Substitutions in a minibinder against a Chloroflexota AAA family ATPase

The target is an AAA family ATPase from Chloroflexota, possibly a single domain of it: MDSPLISIVGPCSAGKSELARRLRAVGYRVKEVRQEHSGIPTLWRRFSSPDCLIYLDVDLQSAAQREGLEKPSSWWVEEREVRLVHAREHADLYIDTSALTPAEIFERALEFLDTEVTERNKKFHHRGH

The starting binder is: NNYFSEEIFRRVIRQMRMIVEMYKEENGSKKEAIKILRELLAQYSPYFDEEFIRRLIRIFLGI

Backbone model:
């Protein structure tokens, strides 16, 4: 398997689906992980281990606005402090999306991934695969 | 004692569904899926005996 697997995790309304769509459109192999719904904190790596983990964060107020809610979800603390904590600690790239547009989120992820893919390809070709 | 509330049971079912969906989406190992489901159900001890655990897992994985 030569193509890197990119996994995206984060709270609800952090923009995971839109980022995944944009990255796939430019050729990345991307998996959205519903880690925010999982009572198993390590679920994101249990069936396949991603080559790169991107964590999209969002503050409480921004998440509520994106959901069209007057106040935050009652699940906000559990998502962040139980379900997502392991993934947040292991992320290769962390993006706070609270003040960013979908285009800005995509630009930051693409810049990181272009560098990471280039370095991976150099190592792969030089290691005698 | 295996008794538990409807609310606890609904939470267990939602969690099991999410794990099985991910297992299918990733073409995962059935052995790993069983292991994860058992880890989940262990969080709800003492509500489950071993026979009930095995029955739930069989239902959700279709085995």
């Amino acid at each position: 398997m030569d193509s890197p697997l990119i996994s995206i995790v984060g709270p609800c309304s952090a923009g995971k689906s839109e980022l995944a769509r944009r990255l796939r459109a430019v050729g990345y192999r991307v998996k959205e992980v519903r880690q925010e719904h999982s009572g198993i904190p390590t679920l994101w790596r249990r069936f396949s281990s991603p080559d790169c983990l991107i964590y999209l964060d969002v503050d409480l107020q921004s998440a509520a606005q994106r959901e069209g809610l007057e106040k935050p979800s009652s699940w906000w603390v559990e998502e962040r402090e139980v379900r997502l904590v392991h993934a947040r600690e292991h992320a290769d790239l962390y993006i706070d999306t609270s003040a960013l547009t979908p285009a800005e989120i995509f630009e930051r992820a693409l810049e990181f991934l272009d560098t990471e893919v280039t370095e991976r390809n150099k190592k792969f070709h030089h290691r005698g695969h | 004692n295996n008794y538990f509330s409807e609310e606890i049971f609904r939470r267990v079912i939602r969690q099991m569904r999410m794990i099985v969906e991910m297992y299918k989406e990733e073409n995962g190992s059935k052995k790993e899926a069983i292991k994860i489901l058992r880890e989940l159900l262990a969080q709800y001890s003492p509500y489950f005996d071993e026979e009930f655990i095995r029955r739930l897992i069989r239902i959700f994985l279709g085995i």

All structures and binding changes described here are computed predictions, not experimental observations.

Round 1. With aspartate in place of Glu21 in the binder's first helix and lysine in place of Glu39 in its second, the binder is predicted to bind far worse. Glu21 has no steady target contact, but Glu39 forms a salt bridge with target Arg46, which lysine would plausibly repel. The variant has no reliable modelled pose, and the starting design remains the parent sequence.

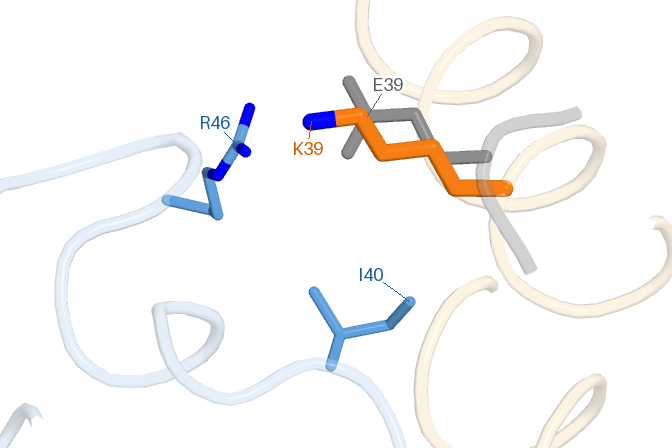
Lysine in place of binder Glu39 near target Ile40 and Arg46, with the old side chain gray, the new one orange and target residues blue. Each close-up shows one of several predicted models, with close polar atoms joined by dashes; the text goes by what most predictions agree on, which may be fewer bonds.

Round 2. When it comes to isoleucine in place of Met22, phenylalanine in place of Glu32 and glutamine in place of Glu39, predicted binding gets much worse. In the parent, Met22 lies against target Leu43 and Phe47, while both glutamates pair with target Arg46. Neutralizing that pair of acids may be the cost, though no dependable pose emerges to confirm it.

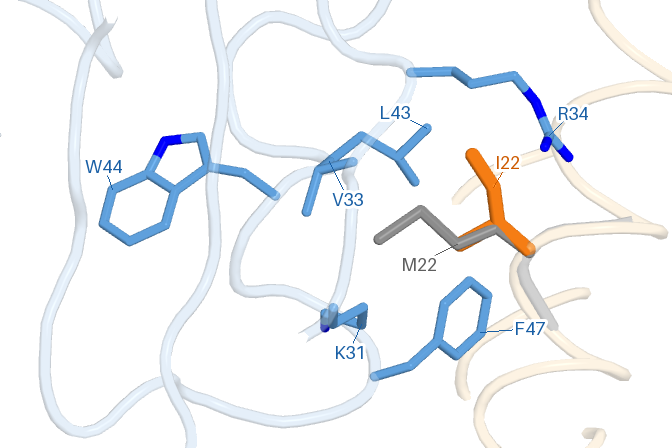
Isoleucine in place of binder Met22, overlaid on the parent's pose, near target Val33, Leu43 and Phe47.

Round 3. It would seem that tryptophan in place of Arg11, methionine in place of Glu32 and asparagine in place of Glu39 leave predicted affinity far lower. Binder Arg11 only grazes target Trp75, so suspicion falls again on the loss of the acids around target Arg46. Asparagine can hydrogen-bond but offers no countercharge. The variant's placement is too uncertain to interpret.

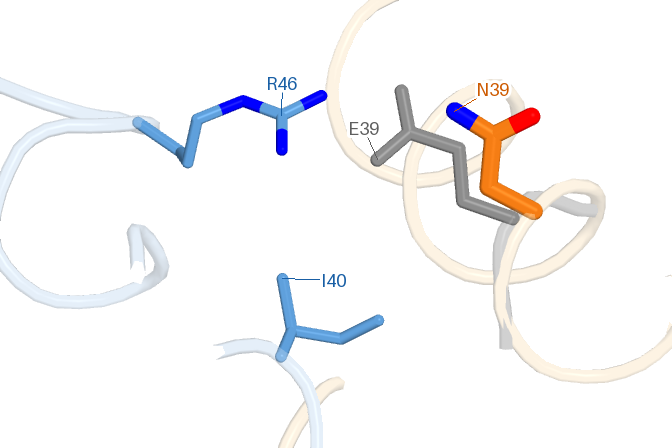
Asparagine in place of binder Glu39, overlaid on the parent's pose, near target Ile40 and Arg46.

Round 4. If we introduce arginine in place of Met18 and leucine in place of Glu39, we see much looser predicted binding. Met18, on the first helix, rests against target His37, and arginine would bring positive charge close to target Arg34. Leucine, meanwhile, cannot keep the salt bridge to target Arg46. Either could explain the lack of a settled pose.

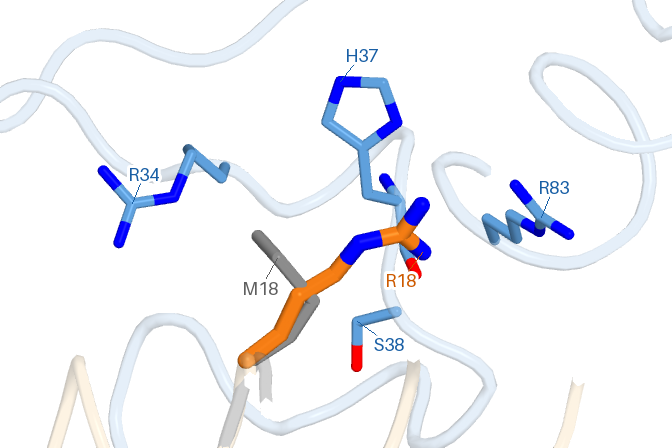
Arginine in place of binder Met18, overlaid on the parent's pose, near target Arg34, His37 and Ser38.

Round 5. With lysine in place of Arg11, leucine in place of Tyr23 and arginine in place of Glu32, the binder is expected to bind far worse. Tyr23 and Glu32 both touch target Phe47 in the parent, and Glu32 also pairs with target Arg46. Setting arginine against arginine is the likeliest problem, but there is no trustworthy pose to check.

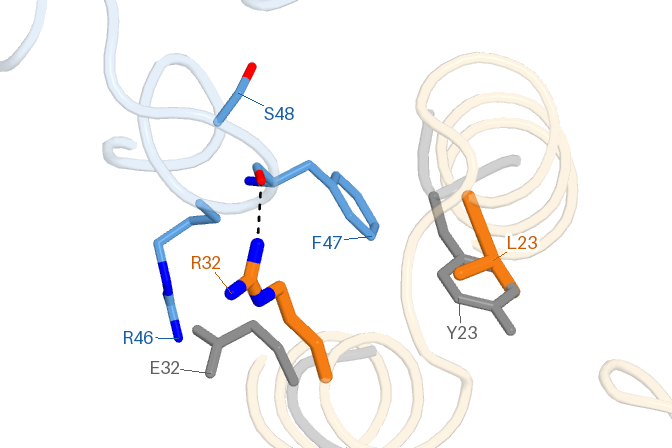
Arginine in place of binder Glu32 and leucine in place of Tyr23, near target Arg46, Phe47 and Ser48.

Round 6. As for glutamate in place of Gln15 and valine in place of Ile36, predicted binding gets better. On the first helix, Glu15 keeps glutamine's hydrogen bond to the backbone of target Gly39 and trades the one to the His37 backbone for one to Ser38. A carboxylate is a good acceptor for such a loop. On the second helix, the smaller Val36 loses target Leu43 but retains Ile40, Arg46 and Phe47, and binder Ile19 now reaches Phe47 too. Their contributions cannot be separated, and both substitutions enter the parent sequence.

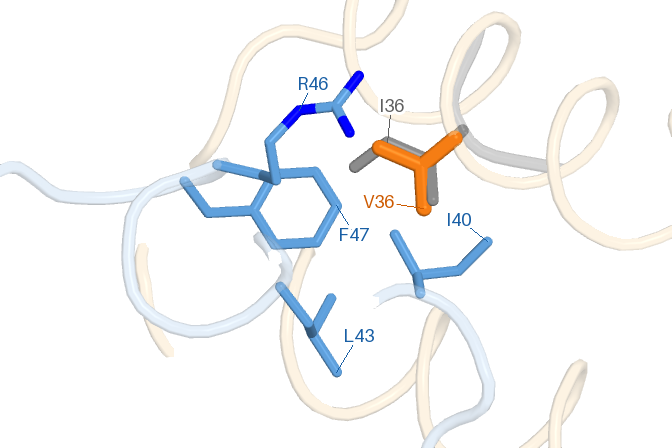
Valine in place of binder Ile36, near target Ile40, Leu43, Arg46 and Phe47.

Round 7. Valine in place of Ala33 and alanine in place of Leu40, both on the second helix, appear to leave computed affinity far lower. They still touch target Phe47 and Ile40, respectively, but binder Glu26 loses its hydrogen bonds to target Ser48, and new contacts appear at target Trp75. Added bulk at one site and lost bulk at the other may tilt the binder.

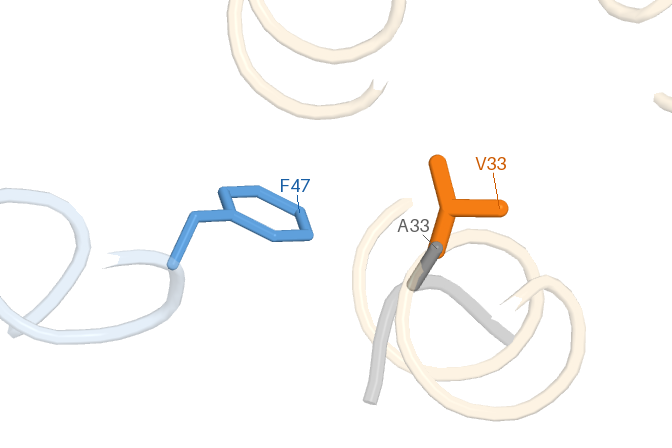
Valine in place of binder Ala33, beside target Phe47.

Round 8. If we put glutamate in place of Met22 and alanine in place of Gly28, predicted binding holds about steady. Glu22 gives up target Leu43, keeps Phe47 and forms salt bridges with Lys31 and Arg34. Ala28, in the loop between the binder's helices, settles against target Phe47. However, binder Glu15 loses target Ser38, so gains and losses may cancel. Neither substitution is kept.

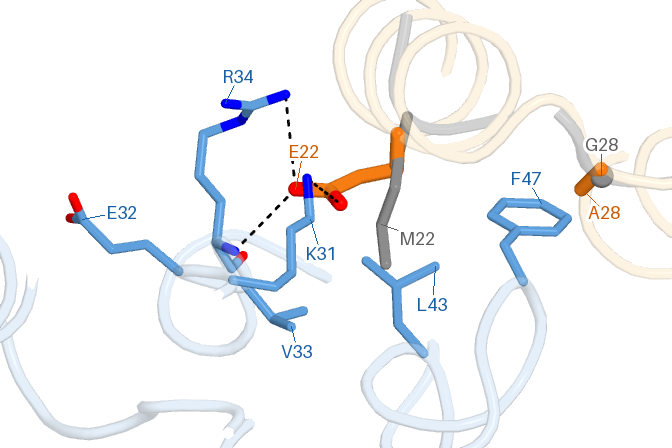
Glutamate in place of binder Met22 and alanine in place of Gly28, near target Lys31, Arg34 and Phe47.

Round 9. With glutamate in place of Met18 and phenylalanine in place of both Met22 and Ala33, the binder is predicted to bind worse. Glu18 pairs with target Arg34 but loses Ser38. Both new rings touch target Phe47, and Phe22 adds Val33. Yet binder Glu15 leaves target Ser38 and pairs with Arg83, suggesting that the extra bulk displaces the first helix.

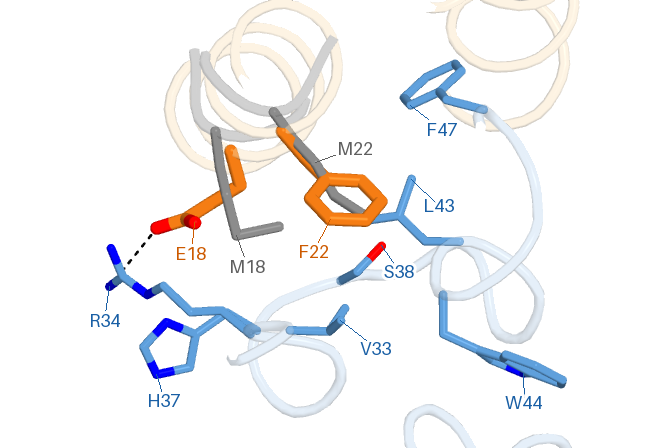
Phenylalanine in place of binder Met22 and glutamate in place of Met18, near target Val33, Arg34, His37 and Phe47.

Round 10. When it comes to glutamine in place of Met22 and aspartate in place of Glu39, predicted binding stays about where it is. Gln22 exchanges packing against target Leu43 for hydrogen bonds to target Arg34 and the Glu32 backbone, while binder Glu26 loses its bridge to target Lys31. Asp39 still pairs with target Arg46, suggesting that charge matters more than length there. The parent is unchanged.

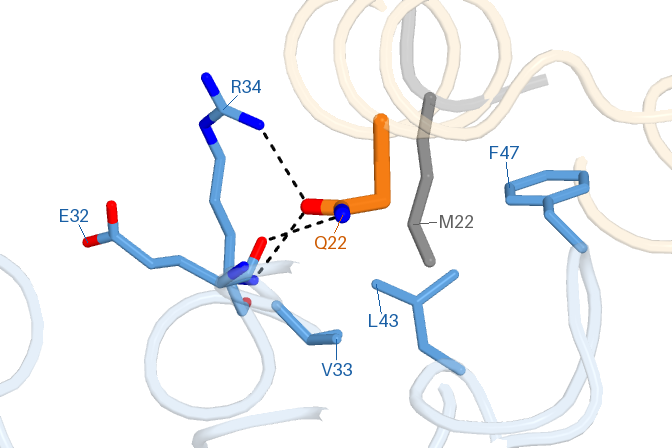
Glutamine in place of binder Met22, near target Glu32, Val33, Arg34 and Phe47.

Round 11. It would seem that histidine in place of Tyr23 and glutamine in place of Leu40 leave modelled affinity much lower. His23 still touches target Phe47. Gln40, however, abandons target Ile40 and hydrogen-bonds to Ser38 and the Gly39 backbone, the very partners that binder Glu15 loses. The new amide plausibly competes for the loop while sacrificing a hydrophobic contact.

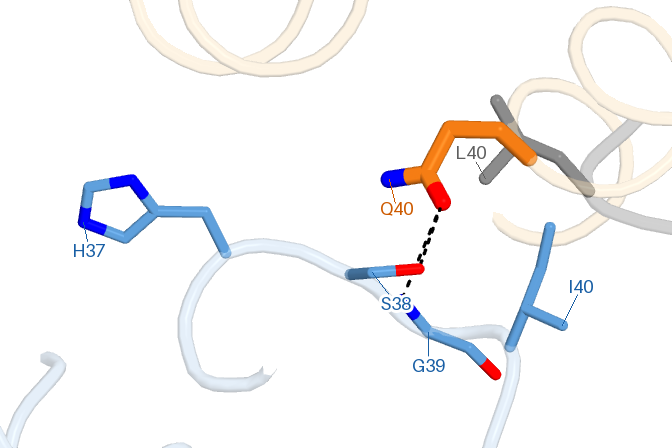
Glutamine in place of binder Leu40, near target Ser38, Gly39 and Ile40.

Round 12. If we introduce phenylalanine in place of Arg14, aspartate in place of Glu26 and asparagine in place of Leu40, we get far looser predicted binding. Phe14 gains a contact with target His37. The shorter Asp26 keeps the bridge to target Lys31 but drops the hydrogen bonds to Ser48. Asn40 still touches target Ile40, yet binder Glu15 again loses target Ser38 and Gly39, which points tentatively to the polar residue at position 40.

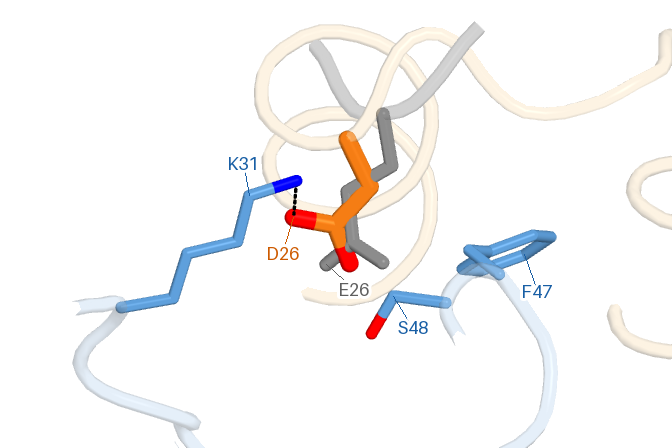
Aspartate in place of binder Glu26, near target Lys31, Phe47 and Ser48.

Round 13. With leucine in place of Glu15, arginine in place of Met18 and lysine in place of Glu26, the binder is expected to bind far worse. Leucine's side chain cannot hydrogen-bond to target Ser38 or Gly39, and the new positive charges would face target Arg34 and Lys31. No convincing pose is found, and any of these changes could be responsible.

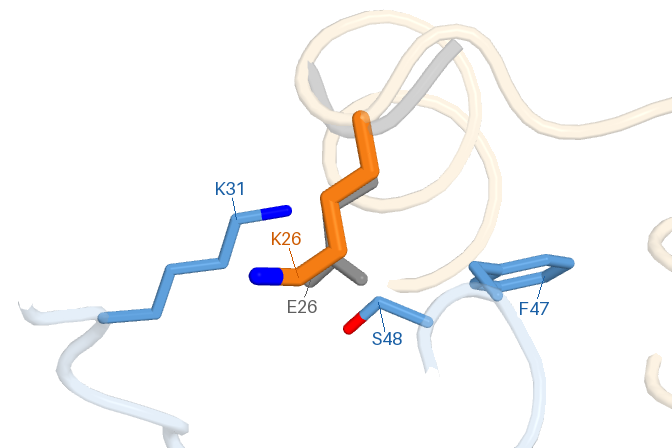
Lysine in place of binder Glu26, overlaid on the parent's pose, near target Lys31, Phe47 and Ser48.

Round 14. As for glutamate in place of Met22, aspartate in place of Glu26 and leucine in place of Gln43, predicted binding improves. Glu22 trades target Leu43 for salt bridges to Lys31 and Arg34 and a hydrogen bond to the Arg34 backbone. Binder Glu25 now joins both basic residues, and Asp26 keeps target Lys31, though it no longer hydrogen-bonds to Ser48. The binder's Leu43 loses glutamine's bond to the target Gly39 backbone and makes little contact. The acidic cluster is an attractive explanation, and unlike in round 8, binder Glu15 keeps target Ser38. No substitution can be credited alone, and all three join the parent sequence.

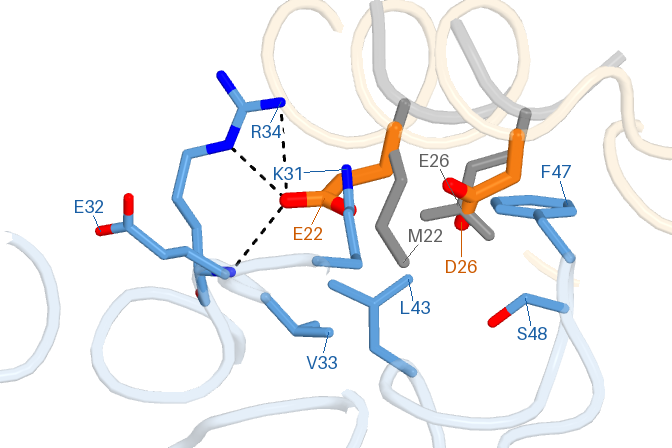
Glutamate in place of binder Met22 and aspartate in place of Glu26, near target Lys31, Arg34, Phe47 and Ser48.

Round 15. Valine in place of Met18 and alanine in place of Tyr23 seem to leave predicted affinity about where it is. Val18 retains target Arg34 but no longer reaches His37 or Ser38, and Ala23 still touches target Phe47. Neither large side chain looks essential, although binder Glu15 loses its hydrogen bond to target Ser38. The substitutions are not carried forward.

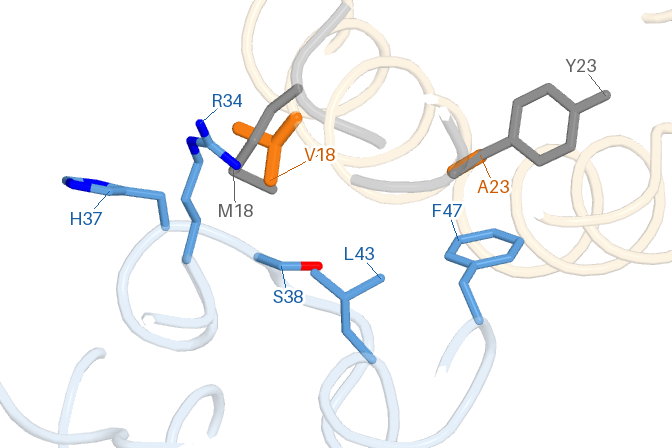
Valine in place of binder Met18 and alanine in place of Tyr23, near target Arg34, His37 and Phe47.

Round 16. If we put aspartate in place of Glu25 and tyrosine in place of Glu39, we see much looser computed binding. Asp25, apparently too short, loses the salt bridges to target Lys31 and Arg34. Tyr39 gives up target Arg46 and lies against Ile40, which binder Leu40 no longer touches. Charge pairing thus suffers on both helices at once.

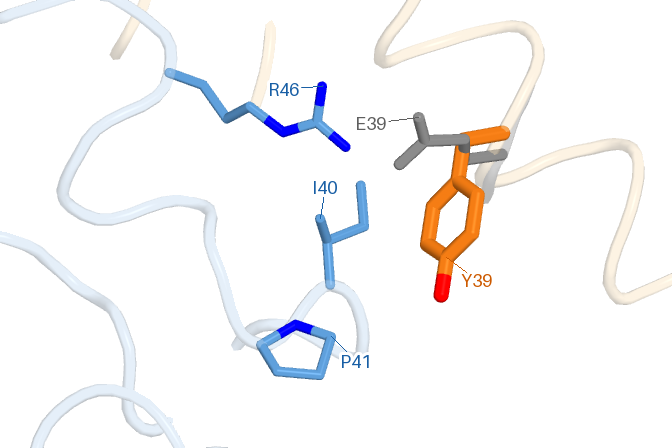
Tyrosine in place of binder Glu39, near target Ile40, Pro41 and Arg46.

Round 17. With alanine in place of Tyr23 and asparagine in place of Leu40, the binder is predicted to bind worse. The new residues still touch target Phe47 and Ile40, respectively, but binder Glu15 swings from target Ser38 and Gly39 to Arg83. Since Ala23 is tolerated in round 15, Asn40 is the likelier cause, presumably a poor partner for a hydrophobic isoleucine.

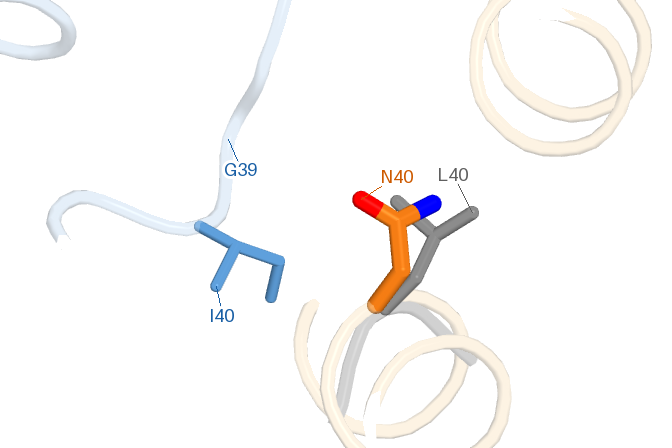
Asparagine in place of binder Leu40, near target Gly39 and Ile40.

Round 18. When it comes to alanine in place of Tyr23, glutamate in place of Lys35 and asparagine in place of Leu40, predicted binding gets worse. An acid at position 35 of the second helix might suit target Arg46, but like the lysine it only brushes that residue. Binder Glu15 shifts as in round 17, and the charge reversal brings no evident rescue.

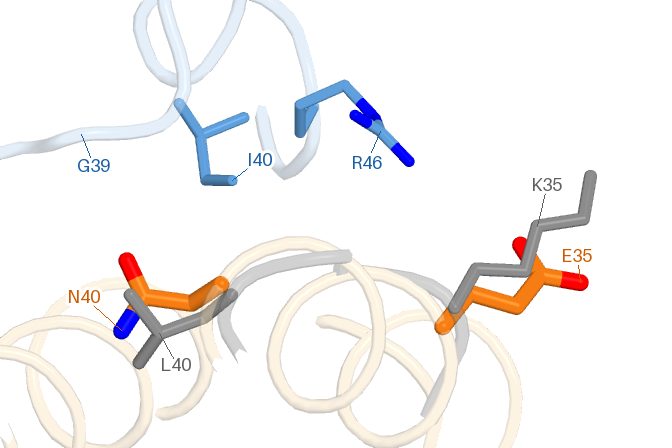
Asparagine in place of binder Leu40 and glutamate in place of Lys35, near target Gly39, Ile40 and Arg46.

The best design is that of round 14, carrying Glu15, Glu22, Asp26, Val36 and Leu43. It has a confidently modelled interface and is predicted to bind far better than the starting design: NNYFSEEIFRRVIREMRMIVEEYKEDNGSKKEAIKVLRELLALYSPYFDEEFIRRLIRIFLGI

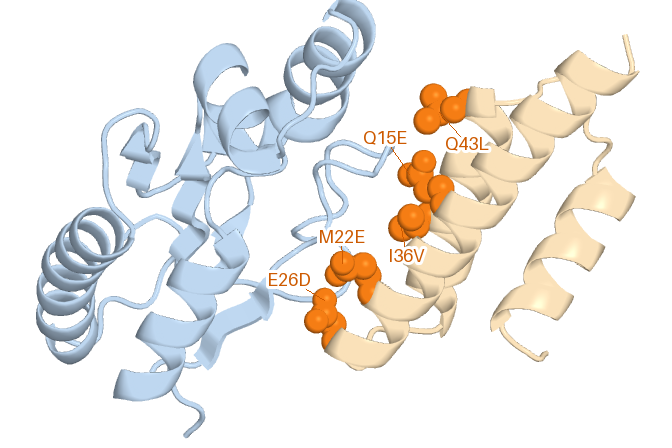
The final complex, with the target pale blue, the binder pale orange and side chains that differ from the start as orange spheres.

The predictions favor a binder that surrounds a hydrophobic center with acids. On the first helix, Glu21, Glu22, Glu25 and Asp26 meet target Lys31 and Arg34, while Glu15 hydrogen-bonds to target Ser38 and Gly39. On the second, Glu32 and an acid at position 39, whether glutamate or aspartate, hold target Arg46. Between them, binder Ile19, Ala33 and Val36 cover target Phe47, and Leu40 meets target Ile40. Binder positions 18 and 23 appear to tolerate smaller side chains.

Because the substitutions come in groups, the cautions are inferences. The predictions disfavor positive charge at binder positions 18, 26, 32 and 39, neutral residues at 32 and 39, a shorter acid at 25, extra bulk at 33, and a small or polar replacement for Leu40.